User: The target is a bacterial very short patch repair endonuclease: MTDTVDRDTRSRMMSGIRGKDTAPERAVRSGLHRRGLRFRLNVSGLPGRPDIVLSRWNAVVFVHGCFWHRHAGCRFSYTPKSRVAFWRQKFRENVVRDRRVVKELTADGWNVHMLWTCEITPARIARLAKAIRGKRS
The starting minibinder is: MSPLERELIKLVAERETNPEIAALWKEVAESEGELSDEFEMVLAAYVDRNGDEEADALLQKILRQ

In silico complex, binder last:
């Protein structure tokens, strides 16, 4: 067998990624909630399926893994040494998609916020909370 | 599948809280075939999103070899 994982299985696993409640997401949510912000999860129909939606403040938050989303200058955003052409194409696609999602959400009137997983600290969450409160529709 | 890839996939299965998804990862960890480019991508996306330091270290070993 030349590939142990078929297409349907990969699709189910990828779908599980999108629905997963991760430790970084929990940390951000806890920090925002402690600071008086309230939010919804799993809101359908929004471009990019933001991790956190704060409708009262017209804000969405993405929690981005540094490798996948290409956090510039970050030690976690290293370049693979194998399958180089494949990864170069995939990273380009990821970056293009991320930019399009931000443009679409902004055009729909959302304030888009993003955190890198390597930067999740109480100070960063406090700064995020201040930014969310500083912008109202 | 390399021993490092199998080790990482086992760890991912152990850390997964959704039992249906955990079972899928475990099934892959117990298989004998090679992993495709597309599955390596799925594995990398999954690991990166979770922010698990141990899993990130294994992934980096796999991808930078």
């Amino acid at each position: 067998m030349t590939d142990t994982v078929d297409r349907d299985t990969r699709s189910r696993m990828m779908s599980g990624i999108r629905g997963k409640d991760t430790a970084p997401e929990r940390a951000v949510r806890s920090g925002l909630h402690r600071r008086g912000l309230r939010f919804r999860l799993n809101v359908s129909g929004l471009p990019g399926r933001p991790d956190i939606v704060l409708s009262r403040w017209n804000a969405v938050v993405f929690v981005h893994g540094c490798f996948w989303h290409r956090h510039a200058g970050c030690r976690f955003s290293y370049t693979p040494k194998s399958r180089v052409a494949f990864w170069r194409q995939k990273f380009r696609e990821n970056v293009v998609r991320d930019r399009r999602v931000v443009k679409e959400l902004t055009a729909d009137g959302w304030n888009v916020h993003m955190l890198w997983t390597c930067e999740i600290t109480p100070a960063r969450i406090a700064r995020l909370a201040k930014a969310i409160r500083g912008k109202r529709s | 599948m390399s021993p490092l890839e199998r080790e990482l996939i086992k760890l991912v299965a152990e850390r997964e809280t959704n039992p249906e998804i955990a079972a899928l990862w475990k099934e892959v960890a117990e298989s004998e075939g090679e992993l495709s480019d597309e599955f390596e991508m799925v594995l990398a996306a999954y690991v990166d999103r979770n922010g698990d330091e141990e899993a990130d270290a294994l992934l980096q070993k796999i991808l930078r070899q």
Where do they meet?

Reply: Binder helix 3 lies across target M13, M14, I17, F67, W68, F86 and W87, with charged target residues such as R10, K20, E25 and R83 nearby. Helix 2 meets target R12 and M13, and helix 4 reaches the loop around target Y78. All structures and binding effects here are model predictions, and experiments might disagree.

User: Taking the start as the reference, what does M41Y+A45S+R49H do?

Reply: Predicted affinity decreases sharply. Y41 and S45 keep their predecessors' contacts, but R49 had hydrogen-bonded to the target backbone at I17 and K20 and formed salt bridges with target E25 and D51. The shorter, mostly uncharged H49 only rests against I17, making it the likeliest cause.

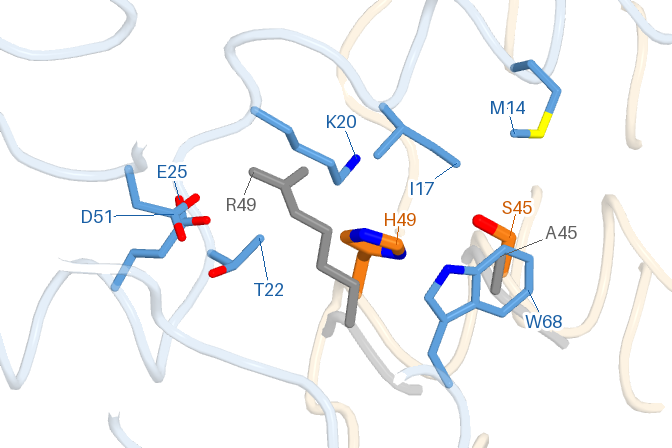
R49H and A45S near target I17, E25, D51 and W68, with old side chains gray, new ones orange and target residues blue. In every panel, a dashed line is a polar contact in that particular model; the description keeps to bonds found in a majority of the models.

User: What about V42Q+L59V?

Reply: It is predicted to be strongly deleterious, with no reliable placement of the binder. V42 sat against target M14, which may suit a polar amide poorly, while L59 only grazed target Y78.

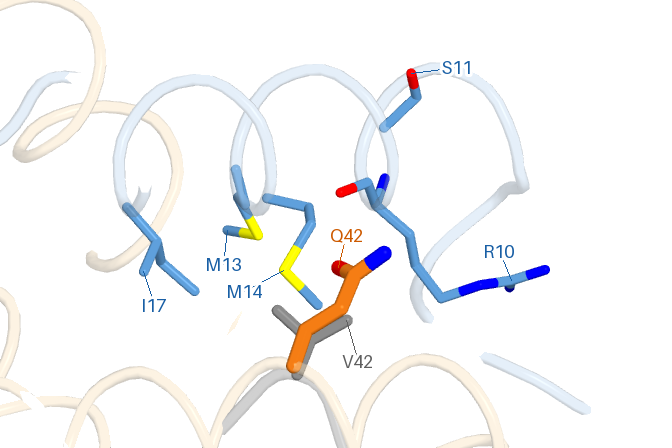
V42Q, overlaid on the reference pose, near target M13, M14 and I17.

User: And D37N+D56M?

Reply: Predicted affinity increases, and this mutant becomes the reference. N37 trades a salt bridge with target R83 for a hydrogen bond, staying against target F86. D56 had no lasting partner, whereas M56 lies against target F76. That added hydrophobic contact plausibly helps, though neither substitution appears alone.

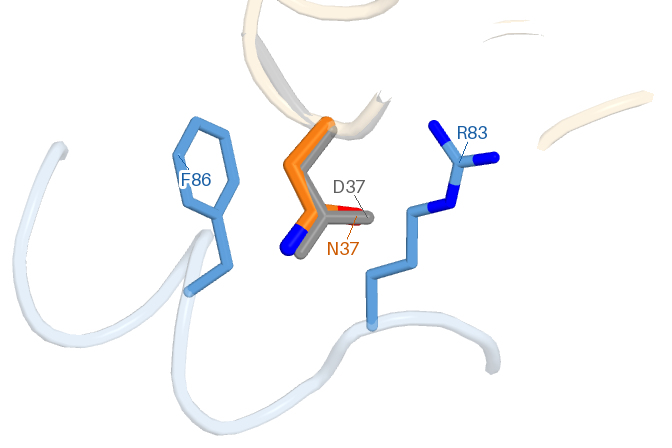
D37N beside target R83 and F86.

User: How does E16R+N37D+R49K fare?

Reply: It is predicted to impair binding. D37 restores the salt bridge to target R83, but R16 loses the one E16 made with target K20. K49 pairs with target E25 and D51, yet lacks arginine's hydrogen bonds to the target backbone.

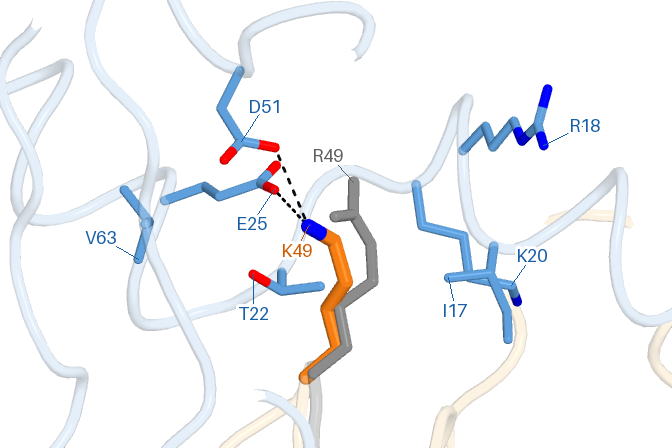
R49K near target I17, K20, E25 and D51.

User: And E16K+R49K+L63M?

Reply: Predicted affinity decreases. M63 keeps leucine's contacts and adds target W87, but the salt bridge to target K20 and the backbone bonds from position 49 vanish again. Both K49 mutants also reverse the charge at 16, so these effects cannot be separated.

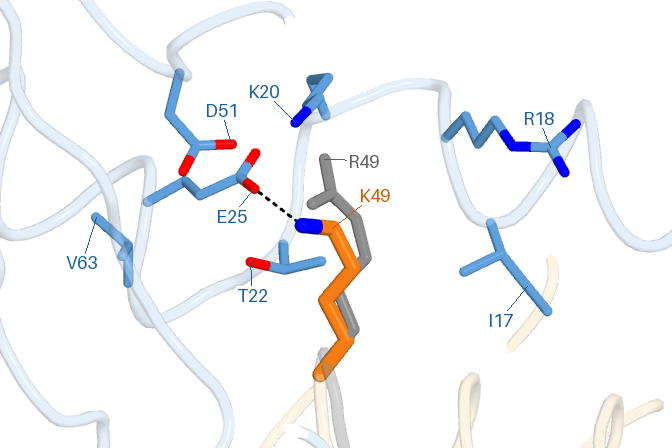
R49K among target I17, T22, E25 and D51.

User: What happens with F39L+E40Q?

Reply: The pair is predicted to improve binding and becomes the reference. The smaller L39 stays against target V5 and R10 but leaves M13. Q40 hydrogen-bonds to target R83 and W87, giving up glutamate's salt bridge. A neutral amide apparently suffices there, though the gain could come from either substitution.

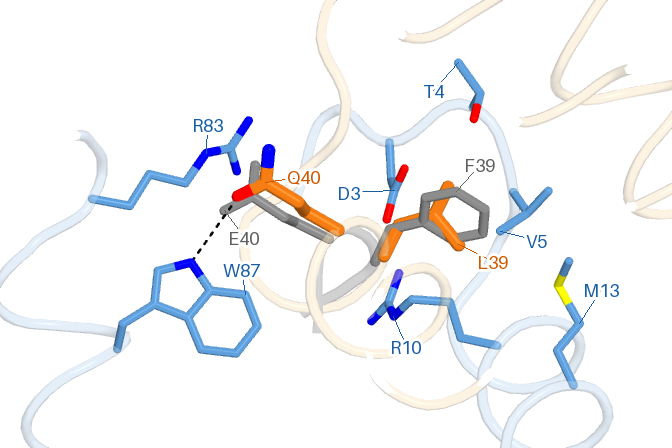
F39L and E40Q with target V5, R10, M13, R83 and W87.

User: What about S36Q+N50Y?

Reply: Predicted affinity decreases steeply, and the binder shifts. S36 hydrogen-bonded to target D3 and, through its backbone, R83; the longer Q36 merely brushes target K20 and P24. Y50 loses asparagine's contact with K20, and R49 loses its bond to that residue's backbone. Small side chains may fit these positions better.

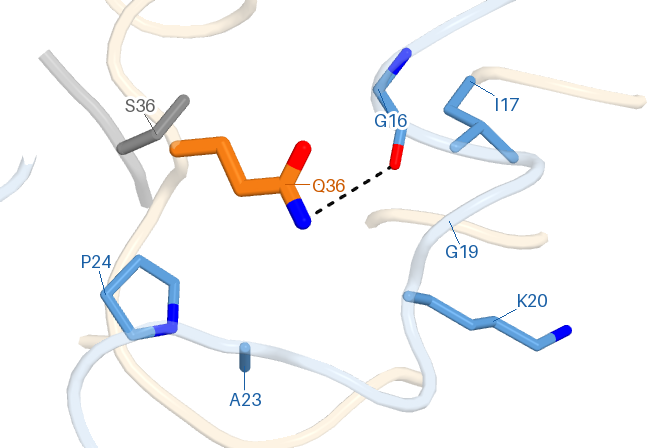
S36Q near target K20 and P24, with the old binder overlaid on the new pose.

User: And S31A+Y46V+I62V?

Reply: This mutant is predicted to be beneficial and is the new reference. A31 still touches target T4, V46 keeps target I17 but releases K20, and position 62 has no lasting target contact either way. Binder I21 gains target M13, while N50 leaves K20. Smaller side chains may ease the fit, but the contacts offer no clear explanation.

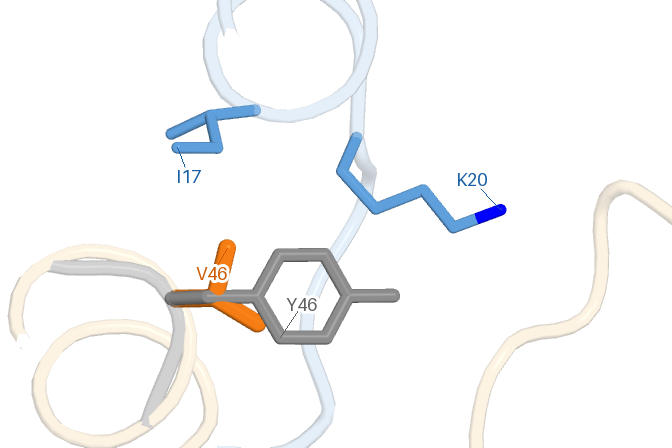
Y46V beside target I17 and K20.

User: What does I21Q+A44L do?

Reply: It is predicted to impair binding severely. Q21 gives up hydrophobic contact with target M13 and hydrogen-bonds to the backbone of target R12. L44 adds target F67 to alanine's contact with W87, but its bulk may displace helix 4, since binder R64 loses target Y78 and T79.

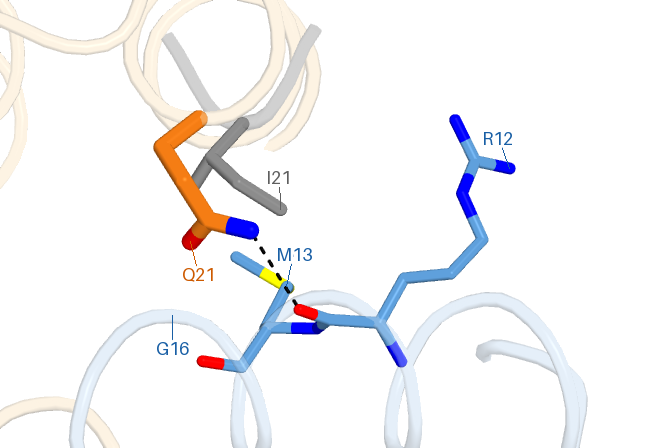
I21Q near target R12, M13 and G16.

User: How about L35A+G51L?

Reply: Predicted affinity decreases greatly, and the binding mode becomes uncertain. L35 bonded to target R83 through its backbone, which alanine also has, and G51 only skimmed target P24. These contacts explain little; replacing a loop glycine might strain the binder.

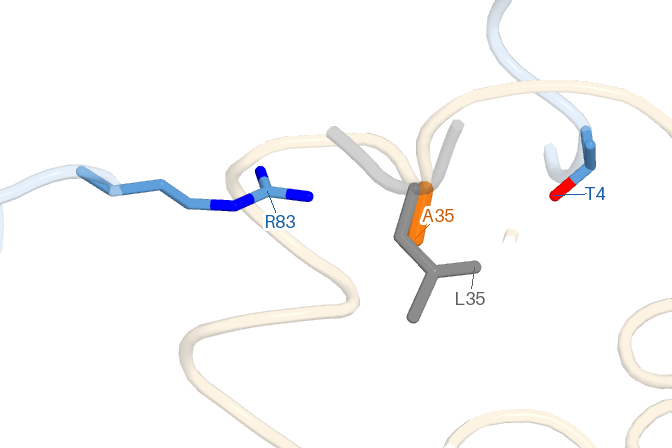
L35A, overlaid on the reference pose, near target T4 and R83.

User: And E32Y+L59K?

Reply: The pair is predicted to be highly deleterious, leaving no dependable pose. E32 hardly reached target T2 and T4, and L59 hardly reached target Y78. L59 might support the binder's own fold, but both substitutions there come with another change.

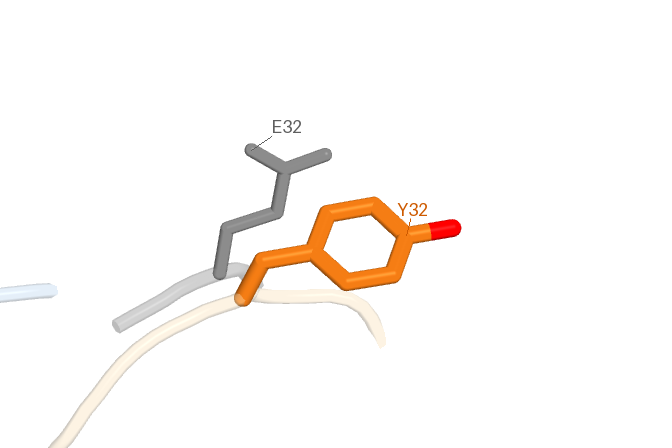
E32Y, overlaid on the reference pose, with no target residue close enough to draw.

User: What about E32N+L35Y?

Reply: Predicted affinity decreases. N32 loses glutamate's faint target contacts, while Y35 keeps the backbone bond to target R83. The interface changes too little to reveal a cause.

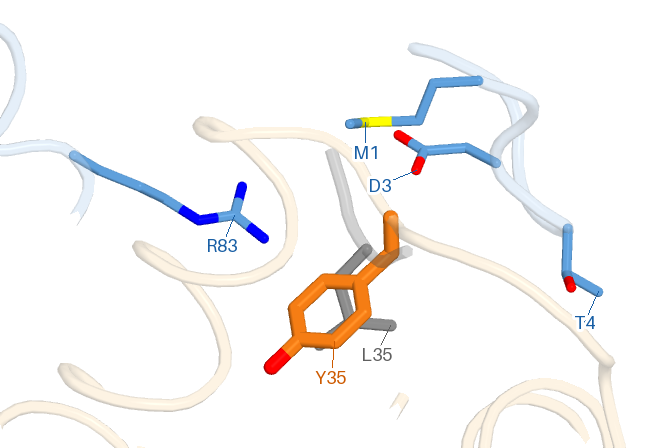
L35Y near target D3, T4 and R83.

User: And E16K+E38L?

Reply: It is predicted to impair binding greatly, and no convincing complex emerges. E16 paired with target K20, and E38 lay against target R10. Removing both acids and adding a lysine probably suits these positive residues poorly.

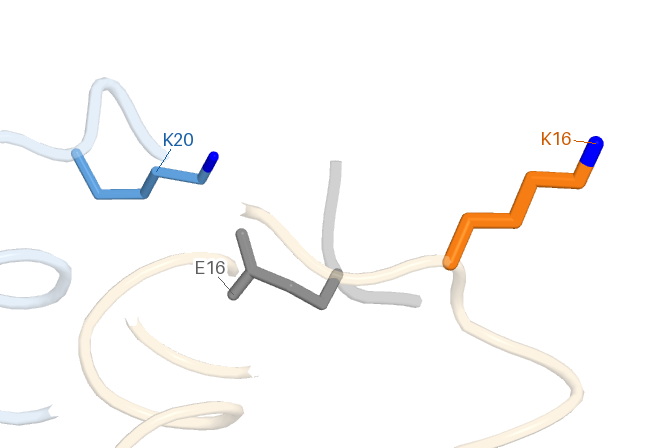
E16K, overlaid on the reference pose, beside target K20.

User: How does I21D+V42Y+Q60I fare?

Reply: Predicted affinity decreases sharply, with the binder docked differently. D21 leaves target R12 and M13 for a salt bridge with R10, and Y42 exchanges target M14 for V5. I60 abandons target Y78 for R83 and F86. With everything moved, no single cause stands out.

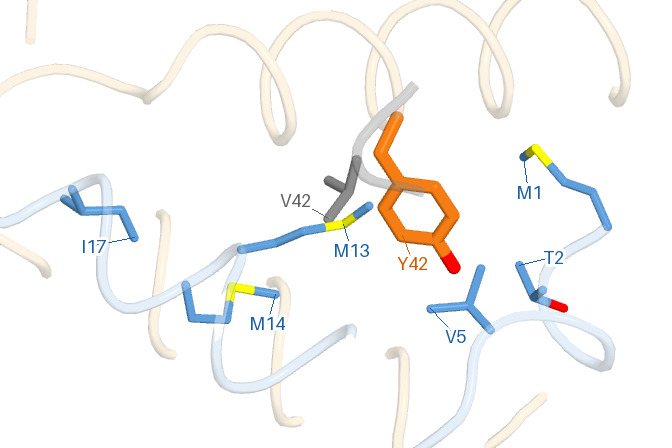
V42Y near target V5, M13 and M14.

User: What about V42F+R64S?

Reply: It is predicted to be neutral, so the reference stays. F42 keeps target M13 and M14 and adds R10 and I17, so an aromatic ring can fit. S64 loses contact with target Y78 and T79 but removes a positive charge beside target K81. Gains and losses may cancel.

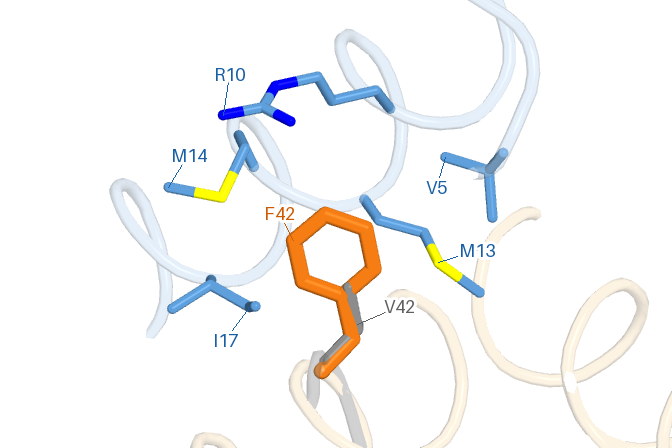
V42F among target R10, M13, M14 and I17.

User: And L24Y+M56L?

Reply: Predicted affinity is essentially unchanged, and neither substitution is kept. Y24 retains target T9 and M13 and adds V5, while L56 covers target F76 as methionine did. Both positions seem to tolerate other sizeable hydrophobic side chains.

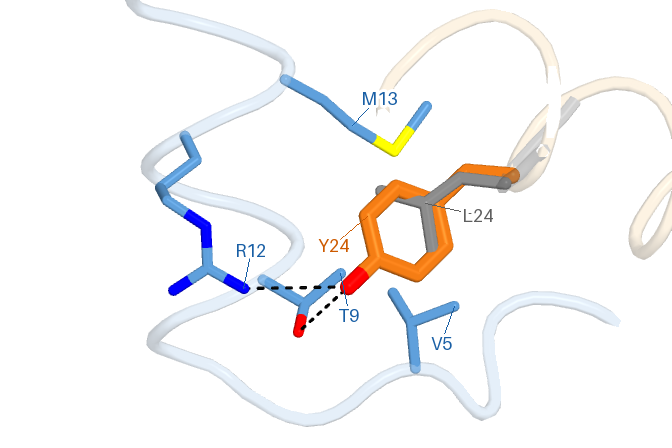
L24Y beside target V5, T9 and M13.

User: What does Q40L+R49E+Q60E do?

Reply: It is predicted to be deleterious. L40 still touches target R83 and W87 but loses its hydrogen bonds, while E60 keeps glutamine's contacts with target Y78. E49 bonds to target H69 in place of arginine's partners, and its charge probably clashes with target E25.

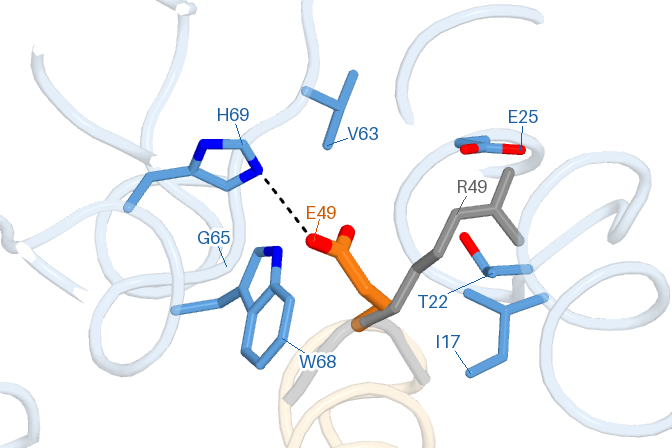
R49E near target I17, E25 and H69.

User: Which design is best overall?

Reply: The one carrying S31A+D37N+F39L+E40Q+Y46V+D56M+I62V. Its predicted affinity is far above the start's, and its interface is modelled with confidence.

Its sequence is: MSPLERELIKLVAERETNPEIAALWKEVAEAEGELSNELQMVLAAVVDRNGDEEAMALLQKVLRQ

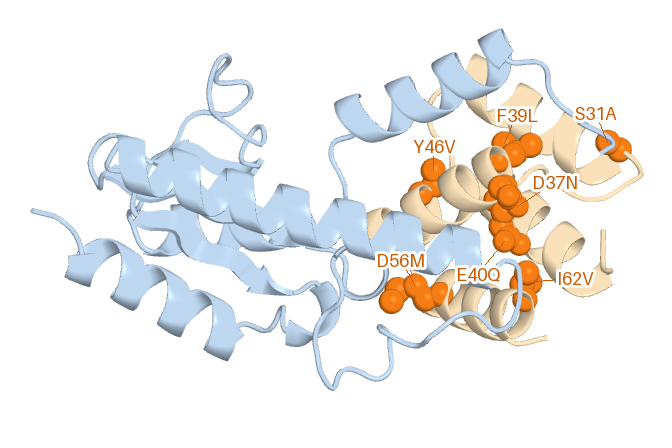
The final complex, with the target pale blue, the binder pale orange and side chains that differ from the start as orange spheres.

User: What does this target want from a binder?

Reply: The predictions favor an interface built on helix 3. Binder R49 supplies both a charge for target E25 and hydrogen bonds to the target backbone. D48, never varied, bonds to the backbone of target C66, F67 and W68, and neutral amides at 37 and 40 suit target R83.

They also favor hydrophobic side chains at binder 21, 24, 39, 41, 42, 46, 56 and 63, covering target V5, M13, M14, I17 and the aromatic residues, with acids at 16 and 38 facing target K20 and R10.

They disfavor mutants that replace R49, make 16 positive, put polar residues at 21 or 42, enlarge S36 or A44, or alter E32, L35, N50, G51 or L59. Because substitutions always come in groups, each of these preferences is an inference.